Mutations in a nanobody against a DUF1257 domain-containing protein

The nanobody covered a patch of strands and the adjoining N-terminal loop on a DUF1257 domain-containing protein from Eubacteriales, a surface of mixed hydrophobic, polar and basic side chains. All structures and binding outcomes described here were computed, not measured.

Target sequence: MSHWSRVKTNINNMEILECAAKKLGCSISRNSTARGYKNMALKGEMVIAVPGSPYDVAVNRNEDGTLSLTTDWYLGYVAKVLGPDFGRLKQQYALEMARKRAAILGAAVTEETMSDGTVRMRIRGV

Starting nanobody sequence: QVQLQESGGGLVQAGDSLRLSCAASGRTSSLDTMGWFRQAPGKEREFVAGIILWVDQTHYADFVKGRFTISRDNVKNTVYLQMNSLKPEDTAVYYCAASEKFGDYTEPSNYDYWGQGTQVTVSS

A model of the two together, with the target as the first chain:
């Protein structure tokens, strides 16, 4: 059975995605190869190395400008950090987009991690 | 919806070369991955070489050791397997396979379409 899954997303900003991954403790390389089970490998325009995982995430841009995230889900190493279907990474991406937008407006930003792992962001005027 | 037809097999001597072709017809634009598998008598199908079409990335089984090259003609919907330095251990039926979804490209169960196979026999 295949453990690889390609998840097409509505994410389109590679730089913000990189920031989000780093906030979750990941390392980034560009134009590199993502590792999978049994030495499976997939090229990525960006590759996210997940802490504690032998498997990486390949990020590739689709024809419509959105990004696909592809990884080997075997034994839950990636899901433990980035969430099932990349849910935690997508959440962090949304927060980093909001943080960028607030910074453009000159607004101050604070954040609080809730007990369930979600993050609440407060935006305050300059 | 996709049909695959292999050609190019035959009987050769150890050290010779063969070039296999796989012509794809039907809804070929829906394909994600194509590959070559082989099956010797009494053994399971095993991965030989593959190409992931949407990233234009090739992969090879370890036993290939640079002797085989997979390629394709994007316009003609044809995939090739150039097999050089053939050994008796390479004797098998070679199958072309295609999948509409990305998955573990080394596993036969991940492929939706299969050709009928072409025999390659390498004598010592």

Numbering is sequential along each chain, and all mutations were in the binder. Initially, D32 of CDR1 formed a salt bridge with target R6. In CDR2, I52 lay against target L42, and W54 against target R6, L42 and N60. Binder Q57 hydrogen-bonded to the target backbone at A41 and K43, as did H59 at A41. In CDR3, F102 rested on target W4, L42 and T70, D104 engaged target S2, and Y105 met target M40 and A41.

Round 1 combined G to F at position 103 with Y to G at position 105, and underperformed in silico. G103 had only grazed target S2 and W4, whereas Y105 had covered target M40 and hydrogen-bonded to the A41 backbone. The variant could not be placed reliably, and neither mutation could be blamed alone.

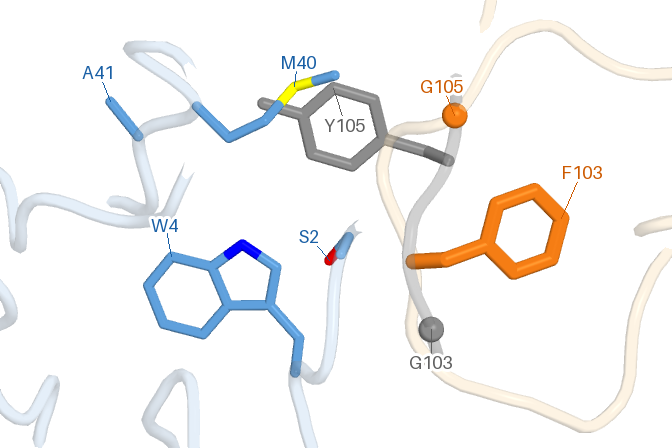
G to F at position 103 and Y to G at position 105, with old side chains gray, new ones orange, and target S2, W4, M40 and A41 blue. In every panel, a dashed line is a polar contact in that particular model; the text counts only contacts that most of the models share.

Round 2, Q to D at position 57 with Y to V at position 105, gave much lower predicted affinity. No dependable binding geometry emerged. Aspartate is shorter than glutamine and lacks its amide donor, and valine lacks tyrosine's hydroxyl, so hydrogen bonds to the target backbone may have suffered at both sites.

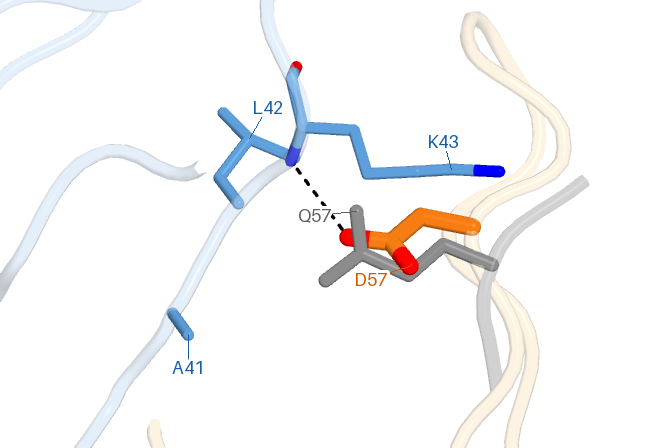
Q to D at position 57, with target A41, L42 and K43.

In round 3, Y to R at position 105 was predicted to impair binding. The variant's placement was uncertain, but a flexible, charged side chain may have been a poor substitute for the ring against hydrophobic target M40.

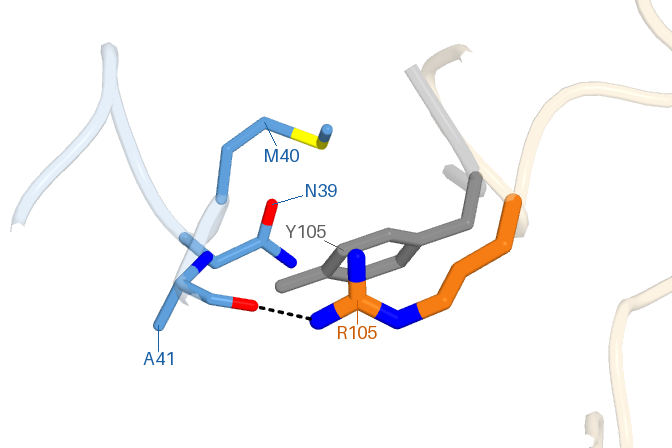
Y to R at position 105, with target N39, M40 and A41.

Round 4 paired D to M at position 104 with Y to L at position 105, leaving predicted affinity about the same. M104 leaned on target K38 in place of S2. L105 still touched target M40 but made no hydrogen bond to A41, suggesting that this bond was dispensable or its loss was offset.

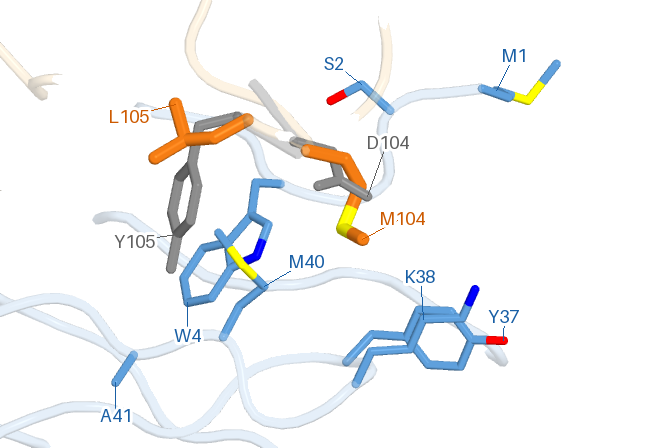
D to M at position 104 and Y to L at position 105, with target S2, K38, M40 and A41.

With G to Y at position 103, round 5 performed on a par with the working design in silico. The tyrosine settled against target S2, which glycine had only brushed, while binder W54 reached target T70 and binder F102 reached target M40. The added contacts brought no evident benefit.

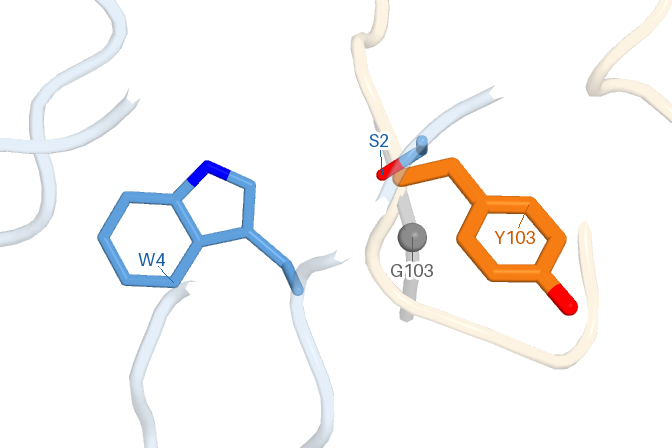
G to Y at position 103, with target S2 and W4.

Round 6 introduced Q to Y at position 57 and G to E at position 103, and greatly underperformed in silico. No credible complex was obtained. A bulky ring probably could not reproduce glutamine's bonds to target A41 and K43, although the glutamate may also have contributed.

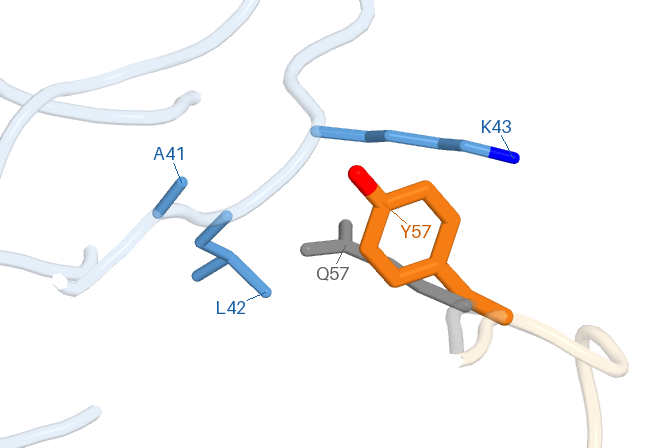
Q to Y at position 57, laid onto the earlier design's pose, with target A41, L42 and K43.

Round 7, Y to I at position 105, lowered predicted affinity. The variant had no trustworthy pose to compare with tyrosine's contacts at target M40 and A41. Hydrophobic character alone was apparently insufficient here, and the starting sequence remained the working design.

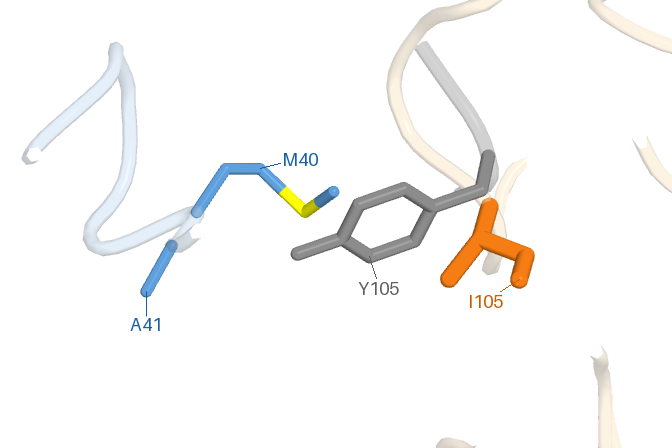
Y to I at position 105, with target M40 and A41.

In round 8, D to P at position 56 was predicted to improve binding and was carried forward. Both residues merely skimmed target K43, though binder F102 gained contact with target M40. Proline restricts the backbone and may have steadied CDR2, but the local contacts did not explain the gain.

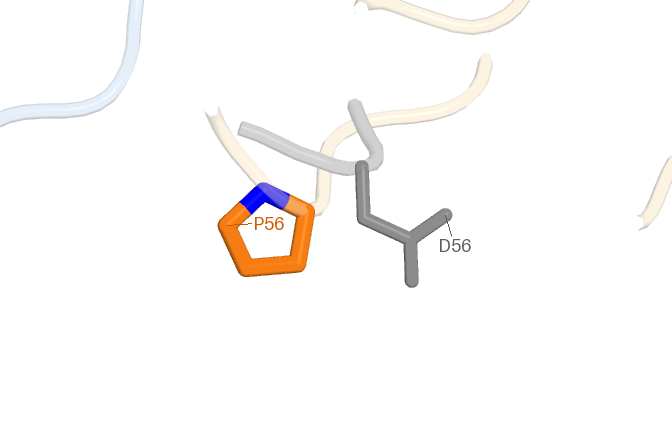
D to P at position 56, with no target residue near enough to be drawn.

Round 9 combined T to L at position 33 with W to F at position 54 and outperformed the working design in silico, so both were kept. Position 33 had no persistent target contact before or after. The smaller ring at 54 retained target R6 and L42 but gave up N60, while the salt bridge from binder D32 to R6 and the contact of binder I52 with L42 reappeared. The loops may have seated better, though neither mutation was tested alone.

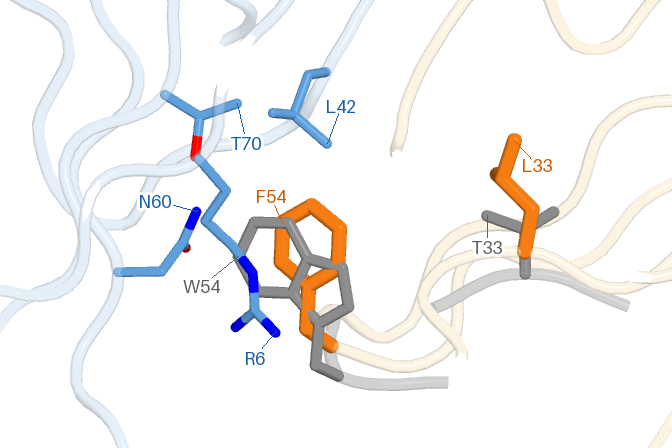
W to F at position 54 and T to L at position 33, with target R6, L42, N60 and T70.

Round 10, V to I at position 55, underperformed in silico. Valine had rested on target N60, and isoleucine also reached L42 and K43. The broader contact did not account for the loss, unless the extra methyl group crowded the site.

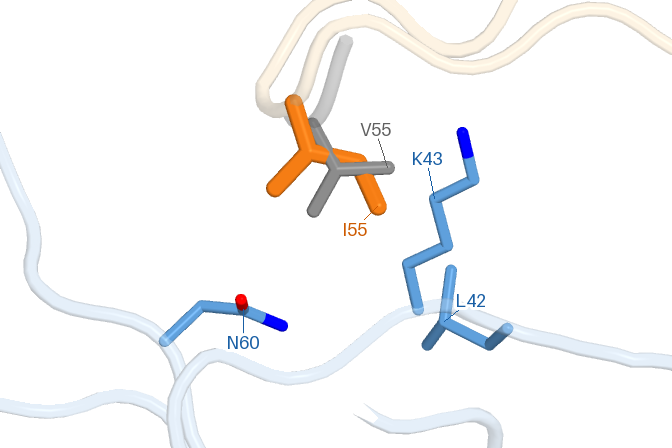
V to I at position 55, with target L42, K43 and N60.

In round 11, D to N at position 104 made little difference to predicted affinity. Both residues lay against target M40, suggesting that the negative charge mattered little.

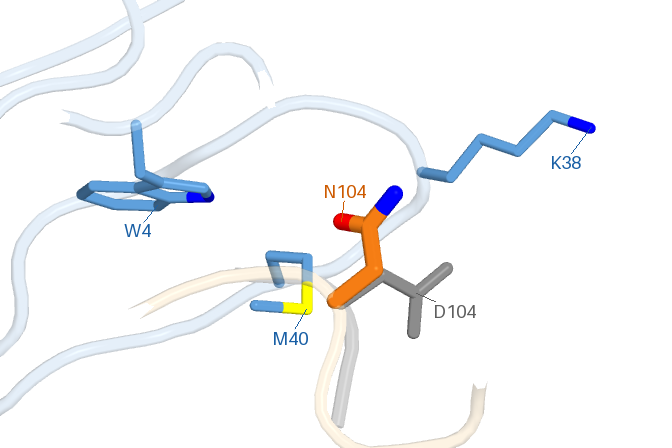
D to N at position 104, with target W4, K38 and M40.

Round 12, Y to P at position 105, roughly matched the working design in silico and was not kept. By then tyrosine's only steady contact was target M40, which proline preserved. Binder H59 also gained M40, perhaps balancing the contacts lost between binder V55 and target N60 and between binder D104 and M40.

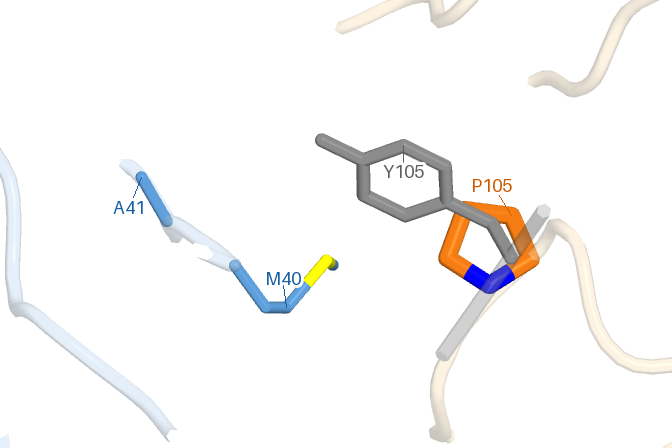
Y to P at position 105, with target M40 and A41.

Round 13 joined I to V at position 52 with V to I at position 55, and predicted binding was essentially unchanged. The shorter V52 drew back from target L42, while I55 again spread across target L42, K43 and N60. The pair was not adopted.

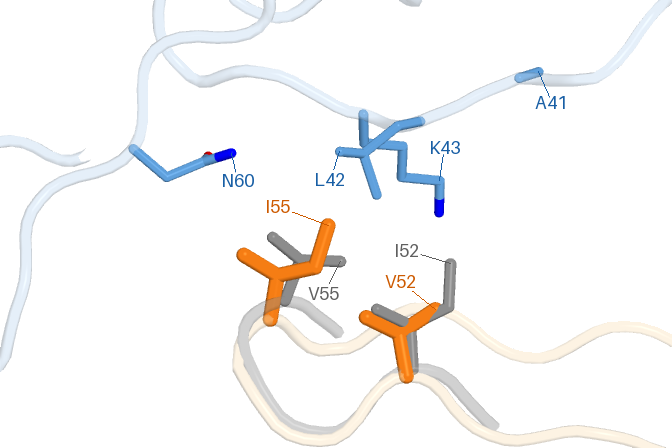
I to V at position 52 and V to I at position 55, with target A41, L42, K43 and N60.

In round 14, I to V at position 52 alone gave higher predicted affinity and entered the working design. V52 hardly reached target L42, but binder P56 gained a backbone hydrogen bond to target K43, possibly because the smaller side chain let CDR2 settle. Together with round 10, this suggested that I55 had cancelled the benefit in round 13.

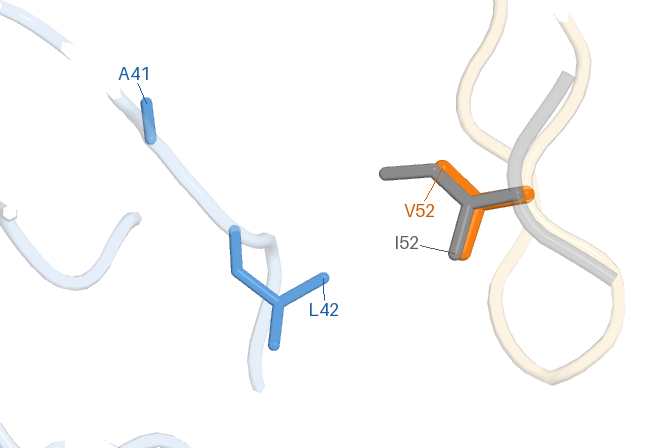
I to V at position 52, with target A41 and L42.

Round 15, G to P at position 103, was predicted to impair binding severely. Glycine had lightly touched target S2, W4 and M40, and proline grazed only S2. Such faint contacts hardly explained the loss. Since tyrosine had been tolerated earlier, proline's backbone constraint was a likelier cause than its size.

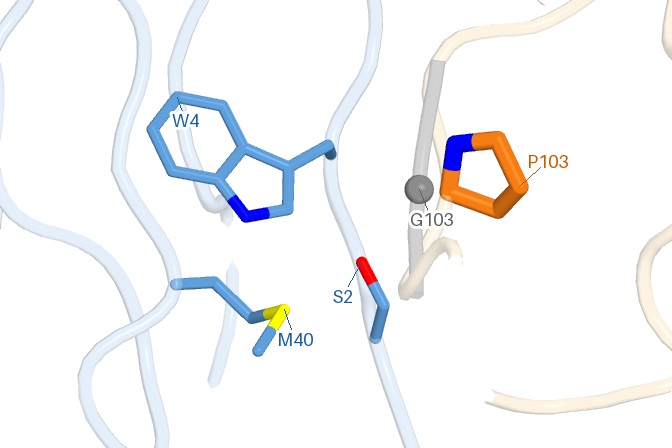
G to P at position 103, with target S2, W4 and M40.

Round 16 brought S to A at position 99 and Y to F at position 105, which together outperformed the working design in silico and were retained. Position 99 had no stable target contact either way, and F105 no longer held target M40, while binder F102 gained target A41. Removing the hydroxyls may have reshaped CDR3, but the two effects were not separated.

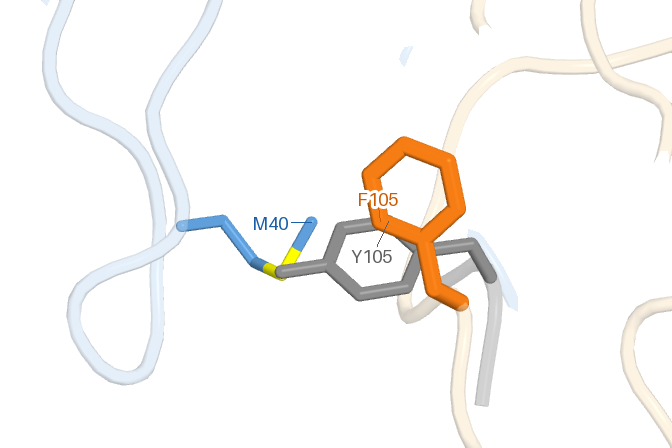
Y to F at position 105, with target M40.

In round 17, V to E at position 55 with Q to V at position 57 sharply lowered predicted affinity. V55 had nestled against target K43 and N60, and Q57 had bonded to the target backbone at A41 and K43. The variant found no convincing placement. Valine's side chain cannot form those bonds, and a charge at 55 may have added to the loss.

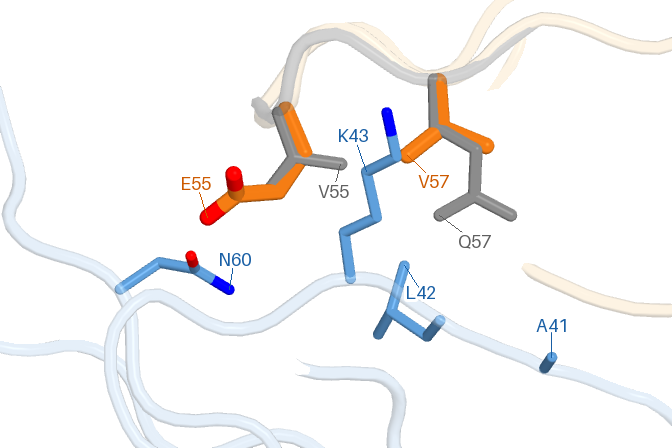
V to E at position 55 and Q to V at position 57, laid onto the earlier design's pose, with target A41, L42, K43 and N60.

The best design came from round 16 and carried the new residues L33, V52, F54, P56, A99 and F105. It far outperformed the starting nanobody in silico, and its interface was modelled with confidence.

Final nanobody sequence: QVQLQESGGGLVQAGDSLRLSCAASGRTSSLDLMGWFRQAPGKEREFVAGIVLFVPQTHYADFVKGRFTISRDNVKNTVYLQMNSLKPEDTAVYYCAAAEKFGDFTEPSNYDYWGQGTQVTVSS

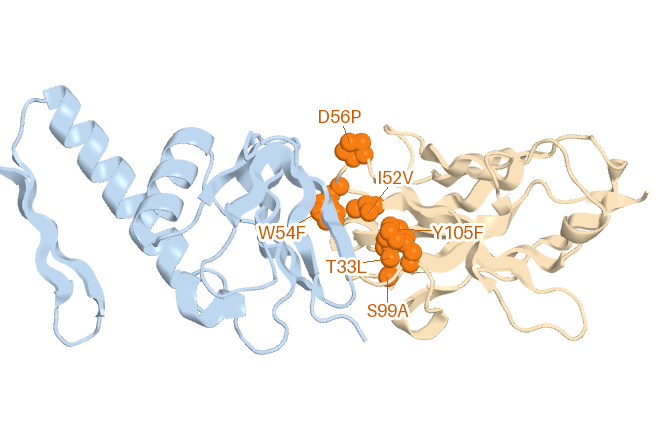
The whole final complex, with the target pale blue, the binder pale orange and side chains that differ from the start as orange spheres.

Overall, the predictions favored a binder that combined hydrophobic packing around target L42 with hydrogen bonds to the target backbone. An acidic D32 paired with target R6, an aromatic F54 covered target R6 and L42, and an aromatic F102 spanned target W4, M40, A41 and L42. The backbone of F102 also bonded to target S2, and binder K101 to the backbone of target W4. Positions 32, 101 and 102 were never varied, so their roles rested on contacts alone. In CDR2, the predictions preferred valine to isoleucine at 52 and 55, proline at 56, and glutamine at 57 for its bonds to target A41 and K43.

They argued against proline at 103 and against replacing Q57, although every such replacement came with a second mutation. Position 105 accepted phenylalanine, proline or leucine in particular backgrounds, but arginine and isoleucine were disfavored in the starting one. Adding bulk merely to touch more of this target brought no predicted advantage.